# Side-chain changes in a minibinder against a NIPSNAP domain-containing protein

This site on a NIPSNAP domain-containing protein from Betaproteobacteria presents a chemically mixed surface. Small polar side chains and arginines lie along a helical stretch, beside strands bearing nonpolar and aromatic residues. A binder has to fit this surface while compensating polar groups for the water they lose. All structures and binding outcomes here are computed, and none comes from an experiment.

The target sequence, which may be one domain of the protein: MQVFVGIWRPTEQWLALSRPARTAYLSKLSAATRLRLGVKAESIAWAENINPESTERTQFFCVWRFPTEAMGEQYLAVLAEHQWNDYFETESFYGAPKTPFDVMTKHVML

The starting 69-residue minibinder: SSLSPEELLEKKADKILEAKGVPPEEAKRIKENALEMLEDYQEEEGEGGDPEAEIQAILNILEVATPPA

The predicted pose of the binder on its target:
Amino acid sequence: MQVFVGIWRPTEQWLALSRPARTAYLSKLSAATRLRLGVKAESIAWAENINPESTERTQFFCVWRFPTEAMGEQYLAVLAEHQWNDYFETESFYGAPKTPFDVMTKHVML
Amino acid sequence: SSLSPEELLEKKADKILEAKGVPPEEAKRIKENALEMLEDYQEEEGEGGDPEAEIQAILNILEVATPPA
């Protein structure tokens, strides 16, 4: 199992697209994501960043849960195949879920 | 189909939203946004558009972008 967090903001290239062109792109990406990942990939949450310390530019983020690490790799491949990074500046974070105690123990033993 | 493009989009969107357990107020807002996306398509493509393809494009996004409740 893998938890995936993606954070992004639109680029000038995205903002230059017409609204129908943006819809067409998102539709194509959505269909490809569904086809590649199937129904077992769980989209947990999507949000707009409202933290005043980082709102100088609009940012969005999402959380996924993938049954396998391989499915997370497939998601990144779909994004790359559709030139996601031409339209969005993105950071992503992913790993196997751990208990809070395991994470705190790791910090003690670093 | 005898339904207008707007009616068809709402009908199909309702099926997706109901299956995902989306609350009524959120479902209303989602449908309003979907109808705006359809209007943008129709304005851009005019008489040369394919309403069924435009509706399907919007529904593809809705299906992926709406987590189960």

In this first working design, binder helix 2 meets target R19, P20 and T23, while helix 3 runs from target T23 to R34. Every change is made in the binder.

## I61F

I61, in helix 3, rests against target T23, L26 and S27. With phenylalanine there, predicted affinity decreases sharply. No reliable binding pose emerges, possibly because the rigid ring does not fit against the target helix.

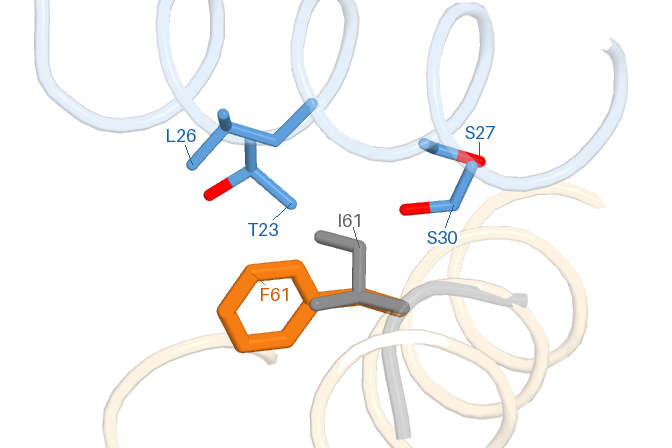
I61F laid onto the earlier pose, with the old side chain gray, the new one orange, and target T23, L26, S27 and S30 blue. Throughout, dashed lines are the polar contacts of just the one model drawn; a bond that most other predictions lack is treated as absent in the text.

## A57Y, N60T and I61Q

The backbone of binder A57 hydrogen-bonds to target S27, as does N60, and I61 packs alongside. This design is a much poorer predicted binder and cannot be placed with confidence. Crowding near S27 and lost nonpolar packing are both plausible causes.

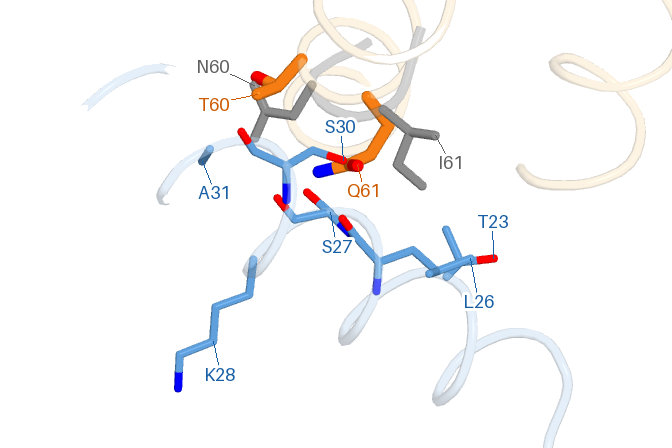
I61Q and N60T overlaid on the earlier pose, near target T23, L26 and S27.

## Q56G, I58G, N60L and E63R

In helix 3, Q56 and I58 graze target S27 and T23 respectively, N60 hydrogen-bonds to S27, and E63 forms a salt bridge with target R34. The changes are predicted to impair binding severely. The pose is uncertain, but the glycines may loosen the helix, and the new arginine may repel R34.

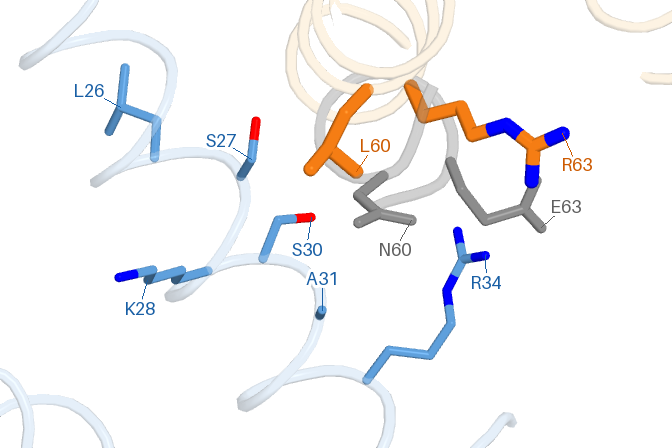
N60L and E63R beside target S27, S30 and R34.

## E36Y

E36, in helix 2, forms a salt bridge with target R19. Tyrosine is expected to reduce affinity. It makes no lasting contact, and although binder E54 now reaches target T23, M37 and Y41 lose that residue and D40 loses target P20. The charge pair probably helps seat helix 2.

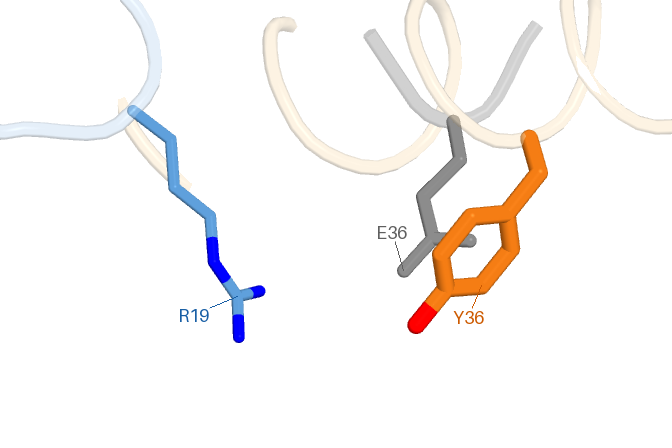
E36Y beside target R19.

## A57L, I61T and P67L

Binder A57 and I61 both meet target S27, while the loop residue P67 lies against target S43. The design underperforms badly in silico and has no dependable pose. Threonine may supply too little nonpolar surface, though its effect cannot be separated from the others.

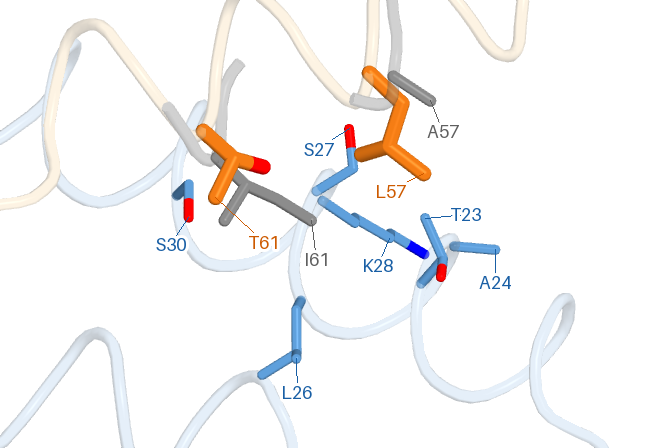
I61T and A57L superimposed on the earlier pose, with target T23, L26 and S27.

## Y41T, N60S and I61Y

Y41, in helix 2, covers target P20 and T23, and binder N60 and I61 converge on target S27. Predicted affinity decreases steeply, leaving the bound arrangement unresolved. The shorter residues may lose contacts while tyrosine crowds position 61.

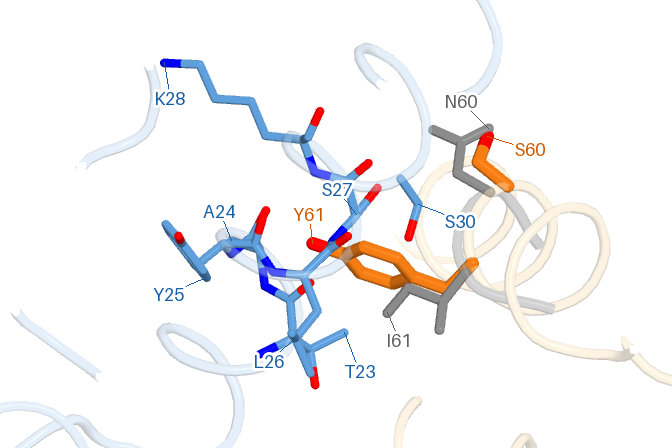
I61Y and N60S laid onto the earlier pose, facing target T23, L26 and S27.

## I58K

Binder I58 only brushes target T23. Lysine here gives a poorer predicted binder, with no reliable pose. So slight a contact does not explain the result, and the isoleucine may instead support the binder's own fold.

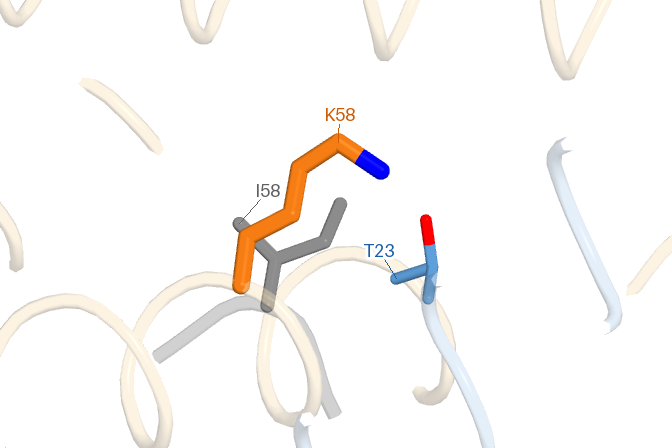
I58K near target T23.

## I61M

Methionine replaces the binder isoleucine that sits on target T23, L26 and S27. The change is predicted to impair binding, though less than phenylalanine does. Placement is again uncertain. Since methionine is also nonpolar, isoleucine's compact, branched shape appears to matter.

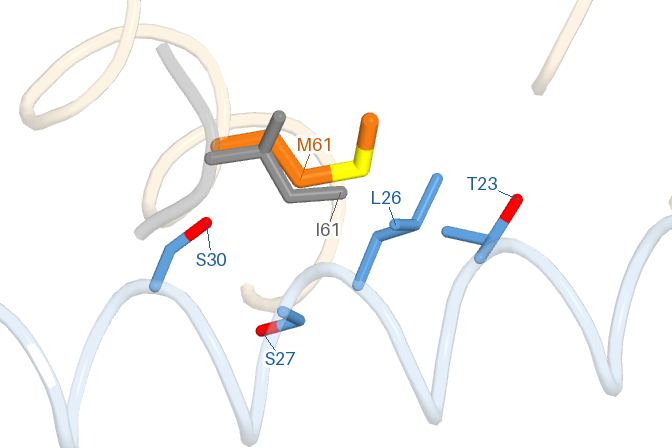
I61M with target T23, L26, S27 and S30.

## E44W, A57S, I61L and E63W

Binder E44 touches target P20, A57 and I61 meet target S27, and E63 pairs with target R34. This design underperforms in silico and yields no trustworthy pose. Removal of the charge pair and altered branching at position 61 could each contribute.

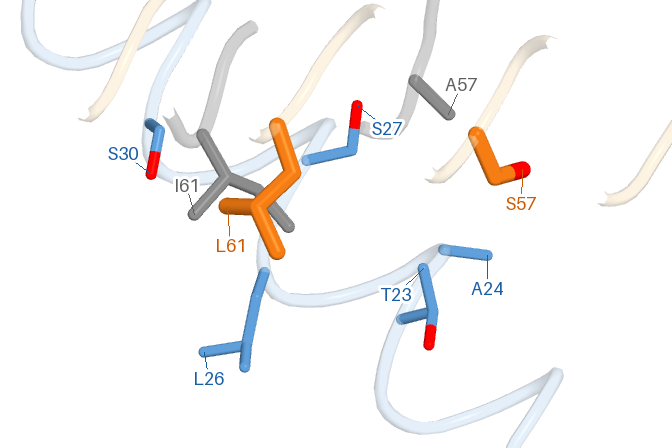
I61L and A57S near target T23, L26 and S27.

## V64F

The working design is still the starting sequence, in which V64, late in helix 3, contacts only target S30. Phenylalanine is expected to enhance affinity. The ring keeps S30 and reaches target T33, W46 and W64, probably burying nonpolar surface that valine is too short to cover. V64F is carried forward.

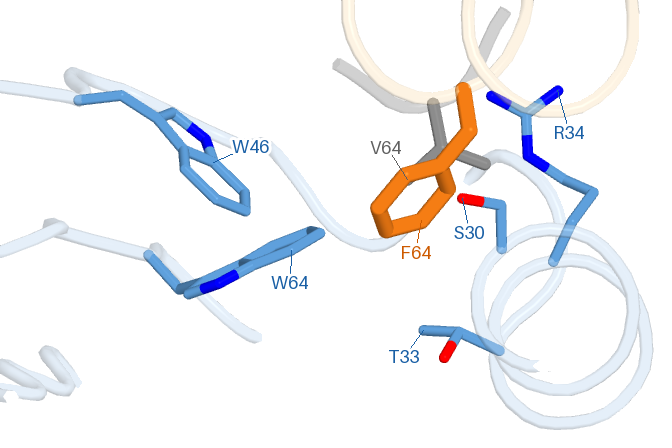
V64F among target S30, T33, R34, W46 and W64.

## E36Q, A57E, I58L and F64D

Binder E36 pairs with target R19, A57 bonds to target S27, I58 skims target T23, and F64 reaches the target tryptophans. Predicted affinity decreases greatly, and no pose is well defined. Likely costs include the missing salt bridge and a carboxylate facing aromatic surface.

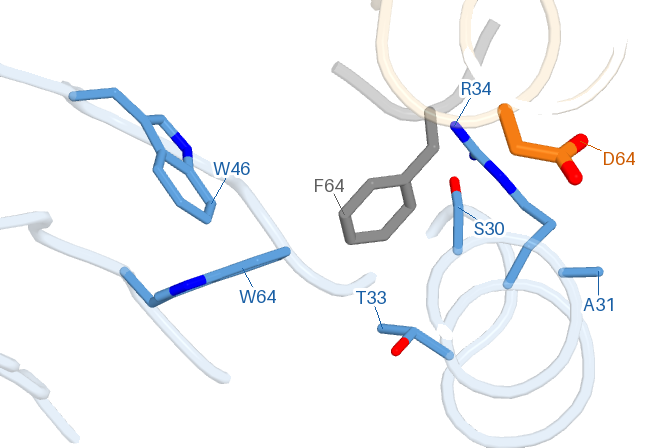
F64D facing target S30, T33, W46 and W64.

## D40M, A57L, N60D and F64A

Binder D40 lies against target R19 and P20 and forms a salt bridge with the arginine. A57 and N60 hold target S27, and F64 covers the tryptophan patch. The result is a far poorer predicted binder, without a credible pose. The changes may weaken both ends of the interface at once.

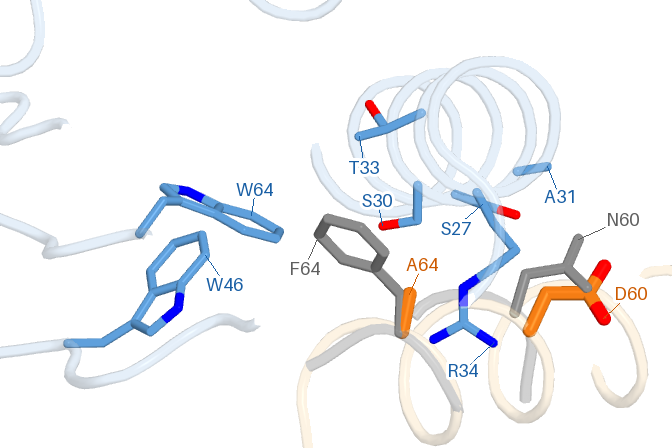
F64A and N60D overlaid on the earlier pose, with target S27, S30, W46 and W64.

## Y41H

Binder Y41 spans target P20 and T23. With histidine, the design underperforms in silico. H41 keeps only P20 and binder D40 loses its packing there, although F64 gains target R34. The smaller, more polar ring probably covers this patch less well.

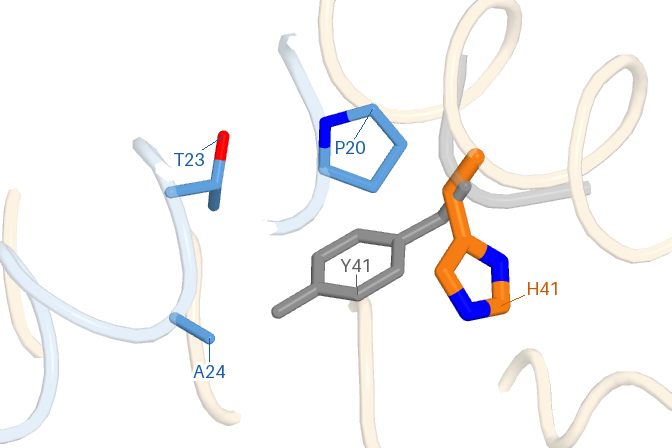
Y41H beside target P20, T23 and A24.

## N60A, E63A and F64I

In the working design, N60 bonds to target S27, E63 is only marginally in contact with target R34, and F64 meets target S30, T33, W46 and W64. The changes are expected to reduce affinity greatly. Both alanines scarcely reach the target, and I64 touches S30, R34 and W64 but misses T33 and W46. Binder A57 also loses its hydrogen bond and Y41 loses target T23, suggesting a general loosening.

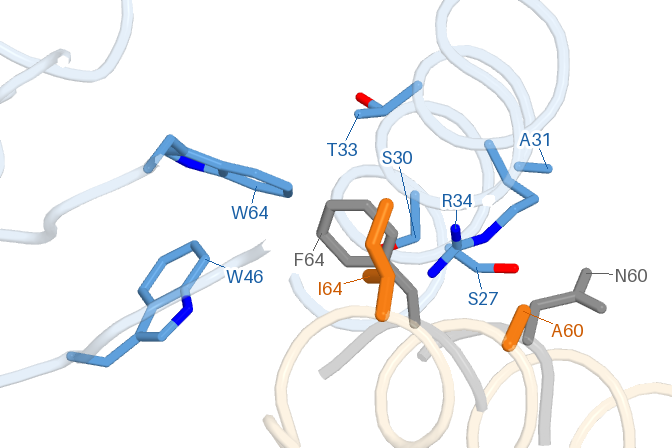
F64I and N60A with target S27, S30, R34 and W64.

## K11L, K28E and Y41F

K11 in helix 1 and K28 in helix 2 make no persistent target contact, whereas Y41 lies on target P20 and T23. Predicted affinity increases. F41 retains both contacts, and L11 and E28 stay off the interface, so the contacts do not explain the gain. The tyrosine hydroxyl does appear dispensable. All three changes enter the working design.

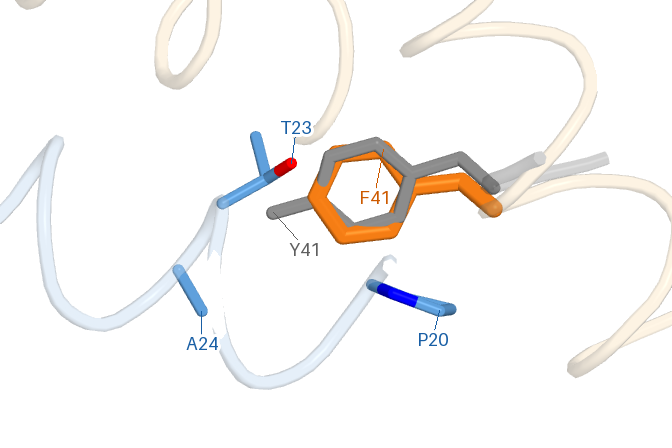
Y41F beside target P20, T23 and A24.

## D40R, F41G and F64V

Binder D40 pairs with target R19, F41 covers target P20 and T23, and F64 now touches target S30, T33 and W64. The design is a poorer predicted binder. R40 still contacts R19, G41 hardly reaches P20, and V64 meets only target S30 and R34. Binder E44 gains contacts with target S18 and R19, but the E36 and E63 salt bridges disappear, as does N60's packing. Charge repulsion and reduced nonpolar coverage are likely contributors.

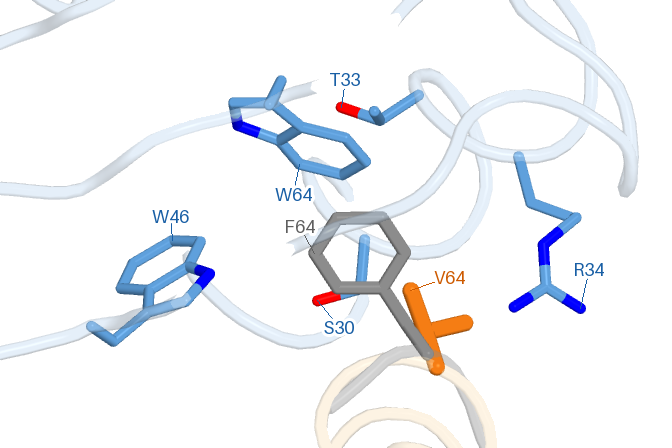
F64V near target S30, T33, R34 and W64.

## S2N, E54Q, L62I and F64L

Binder S2, in a loop, and E54 and L62, in helix 3, have no stable target partners, while F64 rests on target S30, T33 and W64. The combination is predicted to improve binding. L64 keeps those contacts and adds target R34, and the other new residues remain off the interface. Binder P68 gains target E42, while N60 loses its packing against target S27. Leucine seems long enough to serve without a ring, although no single change can be credited. All four are kept.

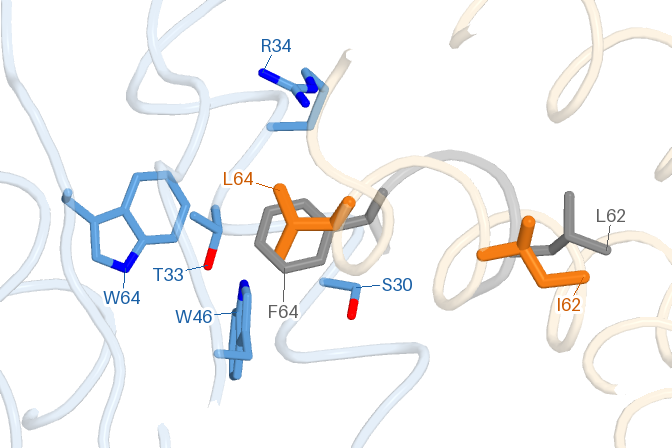
F64L and L62I with target S30, T33, R34 and W64.

## What the predictions favor

The best design carries S2N, K11L, K28E, Y41F, E54Q, L62I and V64L. It is a far better predicted binder than the starting sequence, and its interface is modelled with confidence.

Its sequence: SNLSPEELLELKADKILEAKGVPPEEAERIKENALEMLEDFQEEEGEGGDPEAQIQAILNIIELATPPA

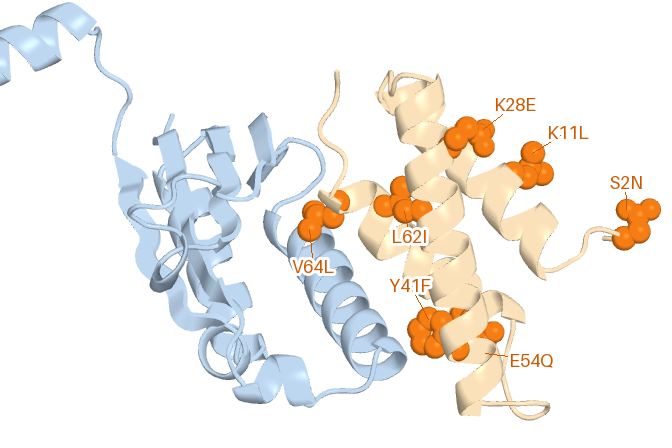
The final complex, with the target pale blue, the binder pale orange and side chains that differ from the start as orange spheres.

The predictions favor nonpolar side chains sized to each patch. Binder position 61 prefers isoleucine against target T23, L26 and S27, although only phenylalanine and methionine are tested there alone. Position 64 suits leucine or phenylalanine, which extend to target T33 and W64. Position 41 suits a six-membered aromatic ring over target P20 and T23.

Polar contacts frame this packing. Acidic residues at binder positions 36 and 40 pair with target R19, and E63 pairs with target R34, while N60 and the A57 backbone hydrogen-bond to target S27. Of these positions, only 36 is tested in isolation. At the edge, binder K20 pairs with target E42, and P67 lies on target S43, I44 and W46.

The predictions disfavor replacing I61, exchanging the acid at 36 for tyrosine, and placing histidine at 41 or lysine at 58. With less certainty, since the evidence comes from combined changes, they also disfavor small or charged residues at 64, glycines in the interface helices, and positive charges opposite the target's arginines.